Antibody variants against the CBS domain of rat H(+)/Cl(-) exchange transporter 3

The target comes from the CBS domain of H(+)/Cl(-) exchange transporter 3 of Rattus norvegicus. Its site combines a helical face, carrying both charged and hydrophobic side chains, with neighbouring strands and loops. The binder is an antibody Fv.

Target sequence: MRPRRSDPPLAVLTQDNMTVDDIENMINETSYNGFPVIMSKESQRLVGFALRRDLTIAIESARKK

Starting design: VH: QVQLVQSGAEVKKPGASVKVSCKASGYNITVHDLNWMRQAPGQGLEWMGWIIPTVGFITYADKFQGRVTFTLDTSISTAYMELSRLRSDDTAVYYCARRAYDEDGKVYIDIWGQGTLVTVSS VL: DVVMTQSPLSLPVTLGQPASISCRSSQSLSRKYNPNALHWYLQKPGQSPQLLIYEVSNRFSGVPDRFSGSGSGTDFTLKISRVEAEDVGVYYCMQDLRLPFTFGQGTKLEIK

This is the structural model for those sequences.
């Protein structure tokens, strides 16, 4: 069993296992303005942040196909 | 000091390809979005697309889809834009530009490269 | 695509006088999590564009306070309270709410 994270783990994006569906679900299930991006669930190393506004823009473009 | 330095001017014939480089210094190129624009002589600015390195998303404007490729070499902090099947109306100054965000989440394109003139003529 | 329309396209002005540039978008530039997706740039002769105003009304670092931005929805304005010689160039509005990102046609400001 993975230890519980200190804050909502569903608001974190994982660089090594990230799909358009995963990101869309996170956007639809939360109201946060930004999401930490970690390398993997195992390492938990923070590699950056992704803004909700930019993810929304990108996903709308990807779904248009 | 943050800057984007682009490769030098190029002269190409119709049907050729061009690859413009954009080297970042003073910041980590993987943190902020990178955009490509162009400006034909005497004309306005046209967005070609962007790369969001943190999530690996690349989007090309429909007009360039199928002819343009963006790549990023993080080991040398350099982005590339390659445009193929060049024609005379691709003659323009090409710019790379960083789209950054601040602590309040406000977003803006704040740093532009110096521009690369690509001339396509027979 | 979001069409950005600037007015006027040519703006001759006397030094020390105010100037005003209008930008209209074909769609609202406001969304719940992105309410102010309108920015202003100046391209001085022979130079790359430089950021003046971001998110409608915020002056970028180093931009003189004679520049101000306002507006909402589809109607936006850049104002220069007193035009100086260094203000010559082409002004662009730009939206980054929806792909493709789009610019206005540009307003060329010249000293009379």
């Amino acid at each position: 069993m993975r230890p519980r994270r200190s804050d909502p783990p569903l608001a974190v994006l994982t660089q090594d296992n990230m799909t358009v569906d995963d990101i869309e679900n996170m956007i639809n299930e939360t109201s946060y303005n930004g999401f930490p991006v970690i390398m993997s669930k195992e390492s938990q190393r923070l590699v950056g942040f992704a803004l909700r506004r930019d993810l929304t823009i990108a996903i709308e473009s990807a779904r248009k196909k | 000091q943050v800057q984007l330095v682009q490769s030098g001017a190029e002269v190409k014939k119709p049907g050729a390809s061009v690859k413009v480089s954009c080297k970042a210094s003073g910041y980590n190129i993987t943190v902020h979005d990178l955009n490509w624009m162009r400006q034909a002589p005497g004309q306005g600015l046209e967005w070609m697309g962007w790369i969001i390195p943190t999530v690996g998303f690349i989007t090309y404007a429909d007009k360039f889809q199928g002819r343009v490729t963006f790549t990023l070499d993080t080991s040398i902090s350099t982005a590339y834009m390659e445009l193929s099947r060049l024609r005379s109306d691709d003659t323009a100054v090409y710019y790379c530009a960083r789209r950054a965000y601040d602590e309040d989440g406000k977003v803006y394109i704040d740093i532009w490269g110096q521009g690369t003139l690509v001339t396509v003529s027979s | 695509d979001v069409v950005m329309t600037q007015s006027p396209l040519s703006l001759p002005v006397t030094l020390g006088q105010p100037a005003s540039i209008s930008c209209r978008s074909s769609q609202s530039l406001s969304r719940k999590y992105n309410p102010n997706a309108l920015h202003w740039y100046l391209q001085k002769p022979g130079q790359s564009p430089q950021l003046l105003i971001y998110e409608v009304s915020n002056r970028f670092s180093g931009v003189p306070d004679r520049f101000s931005g306002s507006g909402s929805g589809t109607d936006f304005t850049l104002k220069i309270s007193r035009v100086e010689a260094e203000d010559v160039g082409v002004y662009y509005c730009m939206q980054d709410l929806r792909l493709p990102f789009t610019f206005g046609q540009g307003t060329k400001l010249e000293i009379k």

Numbering runs sequentially along each chain. Antibody residues always carry VH or VL, and the rest belong to the target. The site's main helix spans R52 to S61, just after a strand running from G48 to L51. Every structure and outcome here comes from computational prediction, and none is measured. Each mutant is built on the running best, initially the starting design.

Mutant 1. VH I52H and VH K106Y change two residues with only glancing contacts, the isoleucine with D54 and A58 and the lysine with R53. Predicted binding is reduced, and both mutations are dropped. The complex cannot be modelled with confidence, so there are no new contacts to interpret and neither mutation can be singled out.

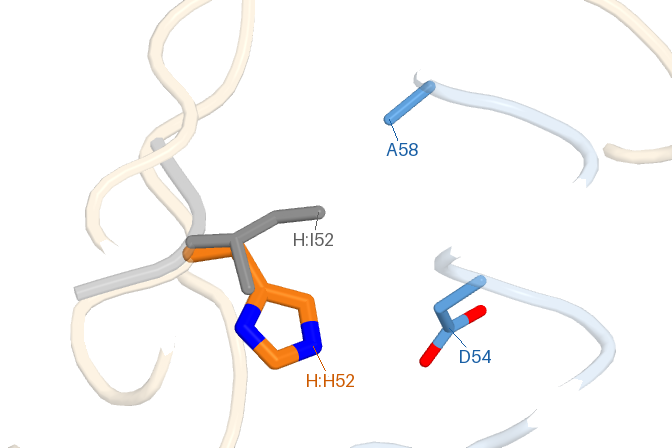
VH I52H beside D54 and A58, with the old side chain in gray, the new one in orange and target residues in blue. Throughout, dashed lines are the polar contacts of just the one model drawn; a bond that most other predictions lack is treated as absent in the text.

Mutant 2. VH T54N is paired with VL L97V. The threonine makes a backbone hydrogen bond with Q15, while the leucine just grazes I57. The pair is predicted to be damaging and is set aside. No reliable binding geometry emerges, which leaves the cause open.

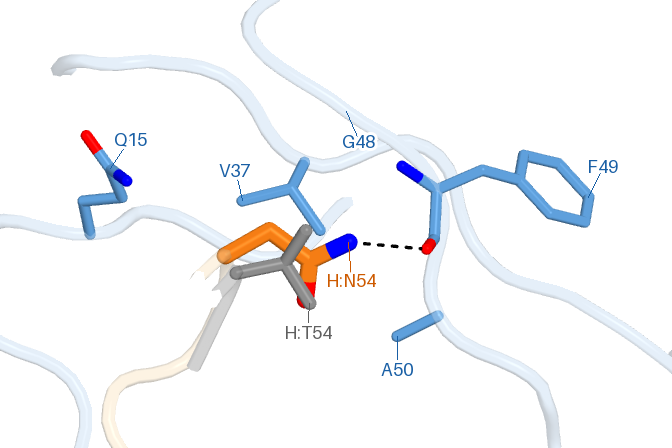
VH T54N with target Q15, V37, G48, F49 and A50.

Mutant 3. VH F57I replaces a CDR-H2 ring that rests against I23 and A58. Predicted binding is essentially unchanged, and the starting design stays. Isoleucine keeps A58 but loses I23. Elsewhere, VH T54 packs against F49 and hydrogen-bonds to its backbone, while VH R99 approaches the like-charged R53. A smaller hydrophobic residue seems adequate here, perhaps because gains and losses balance.

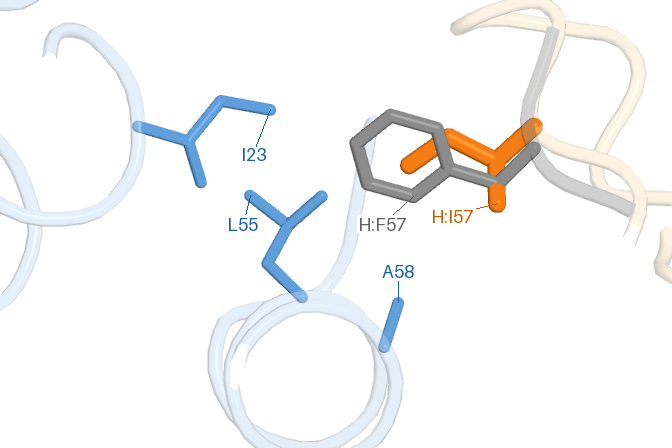
VH F57I with target I23, L55 and A58.

Mutant 4. VH I52F puts a ring in place of the isoleucine that skims D54 and A58. It is predicted to be tolerated, with no advantage, and is not kept. The phenylalanine packs against A50 and D54, but VH W50 loses its own contact with D54 and VH R99 again nears R53. The extra bulk appears to trade one contact for another.

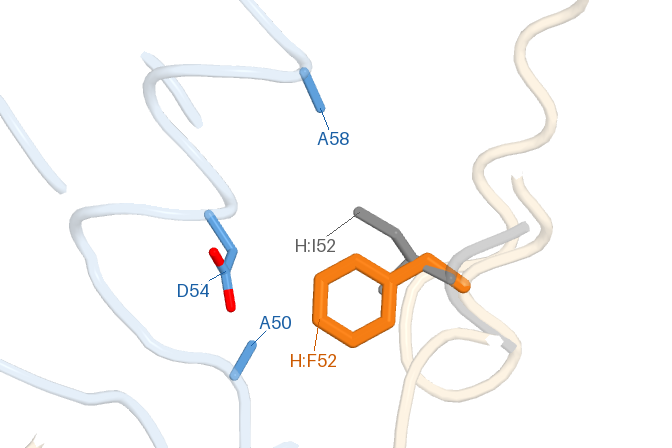
VH I52F with target A50, D54 and A58.

Mutant 5. VH F57M and VL R31T alter the ring lying on I23 and A58 and the CDR-L1 arginine that forms a salt bridge with E60. The modelled interaction gets weaker, so the running best stands. The antibody's placement is uncertain. Threonine cannot make the salt bridge and methionine is more flexible than phenylalanine, so either could contribute.

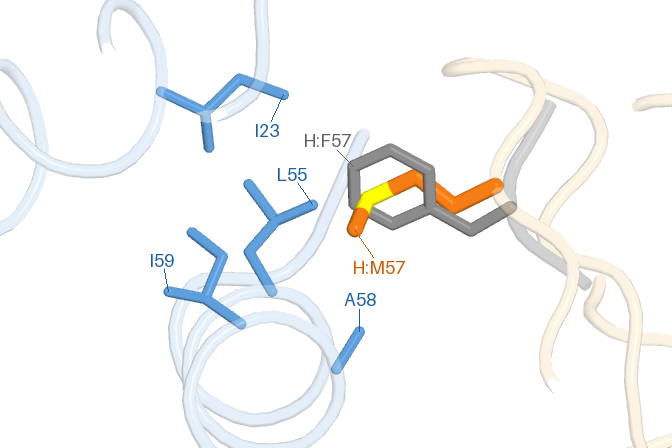
VH F57M with target I23, L55, A58 and I59.

Mutant 6. VL R31Y changes only the arginine paired with E60. Predicted binding is slightly reduced, and the arginine stays. The model is too uncertain to assign contacts to the tyrosine, but losing the positive charge opposite E60 is a plausible cost.

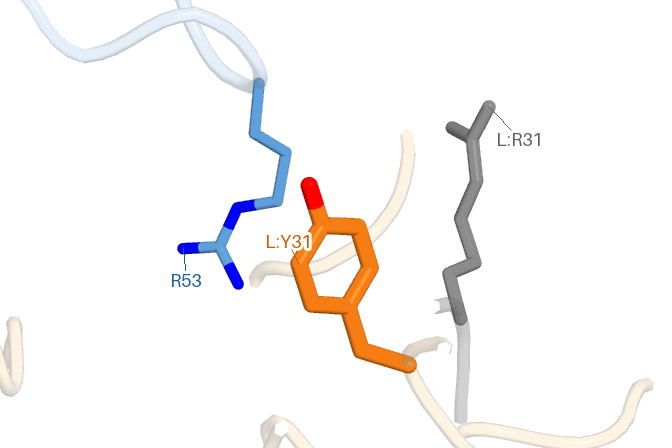
VL R31Y with target R53, the old binder superimposed on the new pose.

Mutant 7. VH G105L adds a side chain to a CDR-H3 glycine whose only contact is a backbone hydrogen bond with R53. The mutation is predicted to be advantageous, and this becomes the running best. Leucine preserves that bond and packs against target N33, F49 and L51. Covering this largely hydrophobic surface probably outweighs the accompanying loss of a salt bridge between VL R98 and E60.

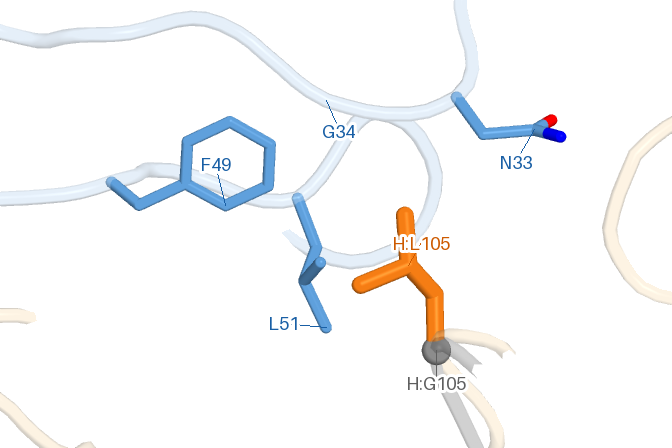
VH G105L with target N33, G34, F49 and L51.

Mutant 8. VH F57E substitutes an acid for the ring, which in the running best touches V20, I23 and A58. The modelled interaction gets much weaker, and the mutation is discarded. There is no dependable structure to inspect. Since isoleucine is tolerated here, the likely problem is the cost of burying a charge among nonpolar side chains.

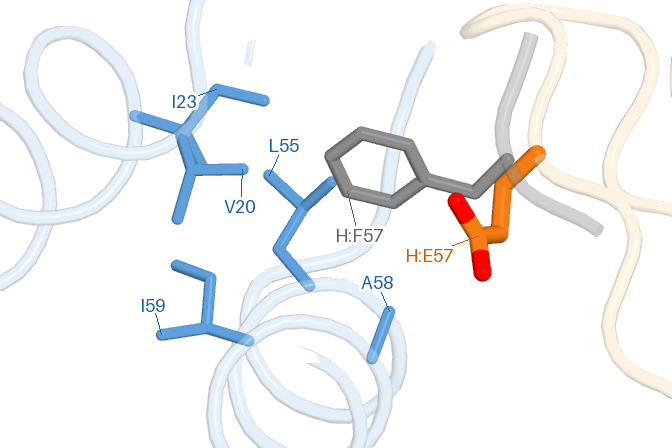
VH F57E with target V20, I23, L55, A58 and I59.

Mutant 9. VL R31A and VL N34W change the arginine bridging to E60 and an asparagine that both hydrogen-bonds to R53 and packs against it. Together they are predicted to be slightly damaging, and neither is kept. Alanine has no consistent contact, and tryptophan lies against R53 without the hydrogen bond. VH L105 loses F49 and its backbone bond with R53, and VH V107 also leaves R53. In CDR-H2, VH T54 gains V37, VH V55 gains I23 and VH F57 gains L55. This added packing may partly offset the losses, though the two mutations' effects cannot be separated.

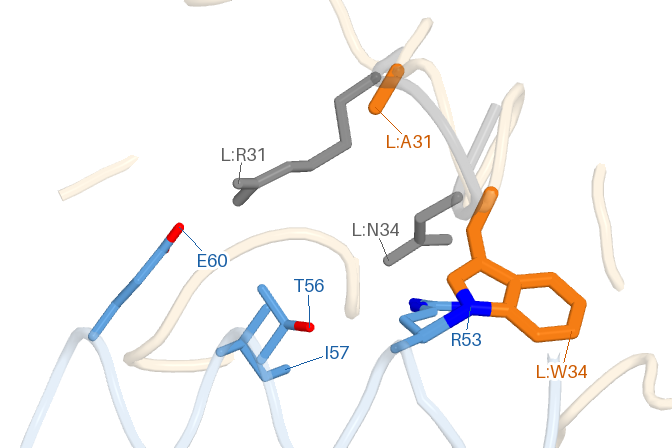
VL N34W and VL R31A with target R53, T56, I57 and E60.

Mutant 10. VL L99F enlarges a CDR-L3 leucine that sits against I57. Predicted binding is about the same, so the running best is retained. The ring reaches both I57 and S61, while VH F57 picks up L55 and VH Y101 picks up M1 and R2. These extra contacts seem to bring little net benefit.

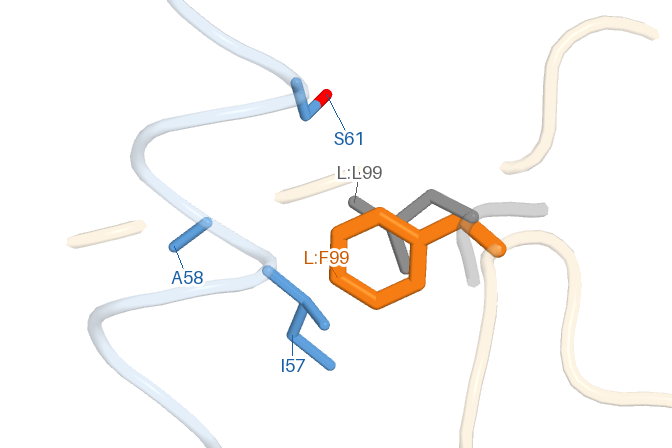
VL L99F with target I57, A58 and S61.

Mutant 11. VH L105G comes with VH K106S. The leucine covers target N33, F49 and L51 and has a backbone bond with R53, which the lysine only brushes. Predicted binding is greatly reduced, and both mutations are dropped. No trustworthy pose is found. Returning to glycine presumably forfeits the packing gained in mutant 7, and the size of the fall suggests that serine may add a cost of its own.

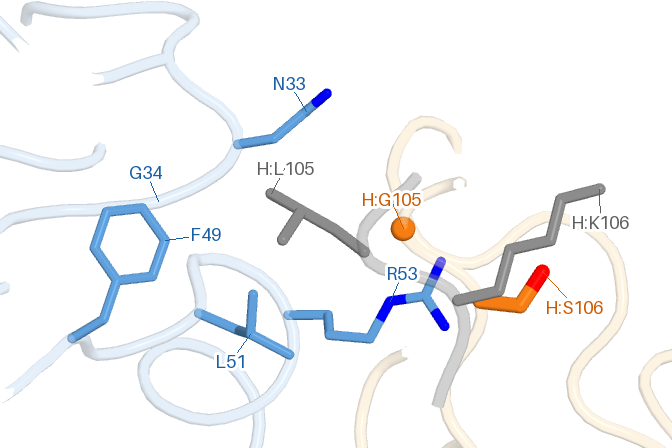
VH L105G and VH K106S with target N33, G34, F49, L51 and R53.

Mutant 12. VL L99V shortens the leucine resting on I57. The modelled interaction gets stronger, making this the running best, with VH G105L still in place. Valine makes only marginal contact with I57 and nothing new appears elsewhere, so the contacts do not explain the gain.

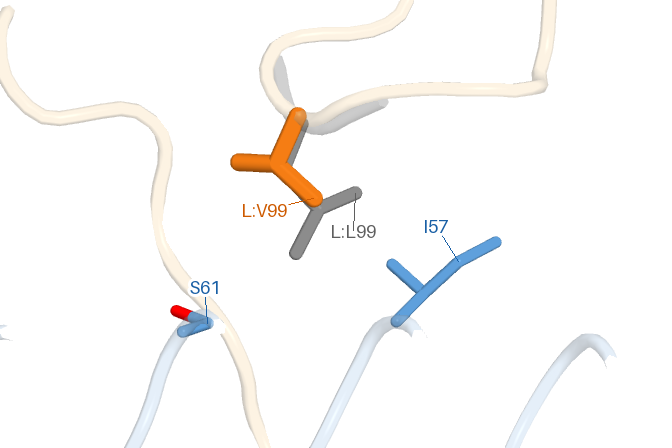
VL L99V with target I57 and S61.

Mutant 13. VL R31E reverses the charge of the arginine that pairs with E60. It is predicted to be damaging and is not carried forward. Glutamate finds no lasting partner on the target. VL R98 regains its salt bridge with E60, VH Q65 hydrogen-bonds to K65, and VH E103 makes a backbone hydrogen bond with R2, but these apparently fail to compensate. Repulsion from E60 could explain why glutamate costs more than the neutral tyrosine of mutant 6.

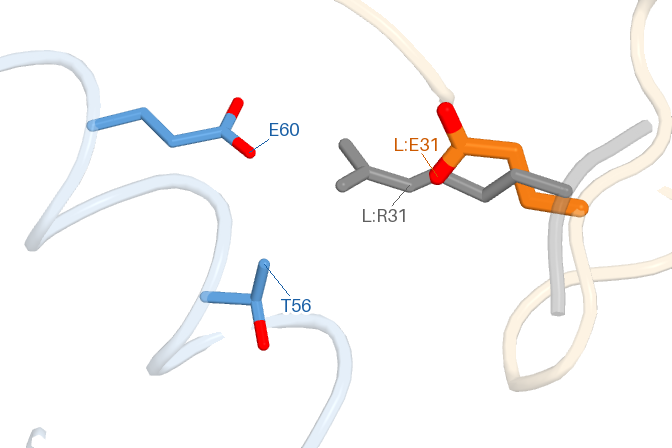
VL R31E with target T56 and E60.

Mutant 14. VH D33N is combined with VL V99L. The CDR-H1 aspartate lies close to the like-charged D54, and the valine grazes I57. Predicted binding is improved, and both mutations enter the running best. The asparagine hydrogen-bonds to D54, the restored leucine packs against I57 and S61, and VH F57 gains L55. This design outranks mutant 7 while differing from it only by VH D33N, which points to that mutation as beneficial. It probably works by replacing repulsion between two acids with a hydrogen bond, at almost the same side-chain size.

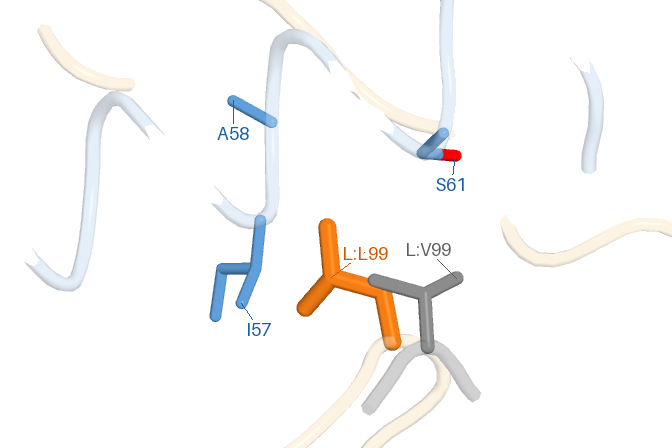
VL V99L with target I57, A58 and S61.

Mutant 14 is the best design overall, with a confidently modelled interface and predicted binding greatly improved over the start. Its net mutations are VH D33N and VH G105L, since VL position 99 is back to leucine.

Final design: VH: QVQLVQSGAEVKKPGASVKVSCKASGYNITVHNLNWMRQAPGQGLEWMGWIIPTVGFITYADKFQGRVTFTLDTSISTAYMELSRLRSDDTAVYYCARRAYDEDLKVYIDIWGQGTLVTVSS VL: DVVMTQSPLSLPVTLGQPASISCRSSQSLSRKYNPNALHWYLQKPGQSPQLLIYEVSNRFSGVPDRFSGSGSGTDFTLKISRVEAEDVGVYYCMQDLRLPFTFGQGTKLEIK

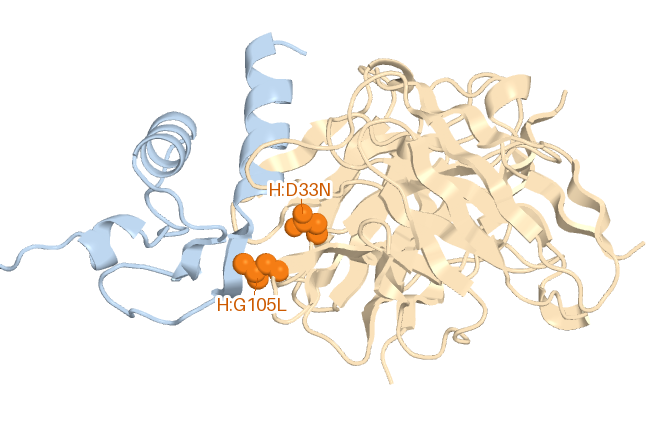
The whole final complex, with the target in pale blue, the binder in pale orange and side chains that differ from the start as orange spheres.

The predictions favor a binder that complements the charges along the target helix. D54 takes a salt bridge from VH R99 and a hydrogen bond from the neutral VH N33. R53 is held by VL E55, VL N34, VH V107 and a backbone bond with VH L105, while E60 pairs with VL R31. Every mutant that replaces this last arginine fares at least slightly worse.

Around these polar contacts, the models favor hydrophobic side chains: leucine at VH 105 over F49 and L51, and phenylalanine or isoleucine at VH 57 near A58. VH W50, VH Y101 and VL Y33 also supply packing, though their preferences are untested. VL 99, beside I57, accepts several nonpolar sizes, with valine ahead in the only direct comparison with leucine and untried alongside VH N33.

The predictions argue against acids at VH 33, VH 57 and VL 31, and against stripping the side chain from VH 105. Added bulk appears useful where it covers open hydrophobic surface, whereas larger rings at VH 52 and VL 99 make new contacts without improving predicted binding.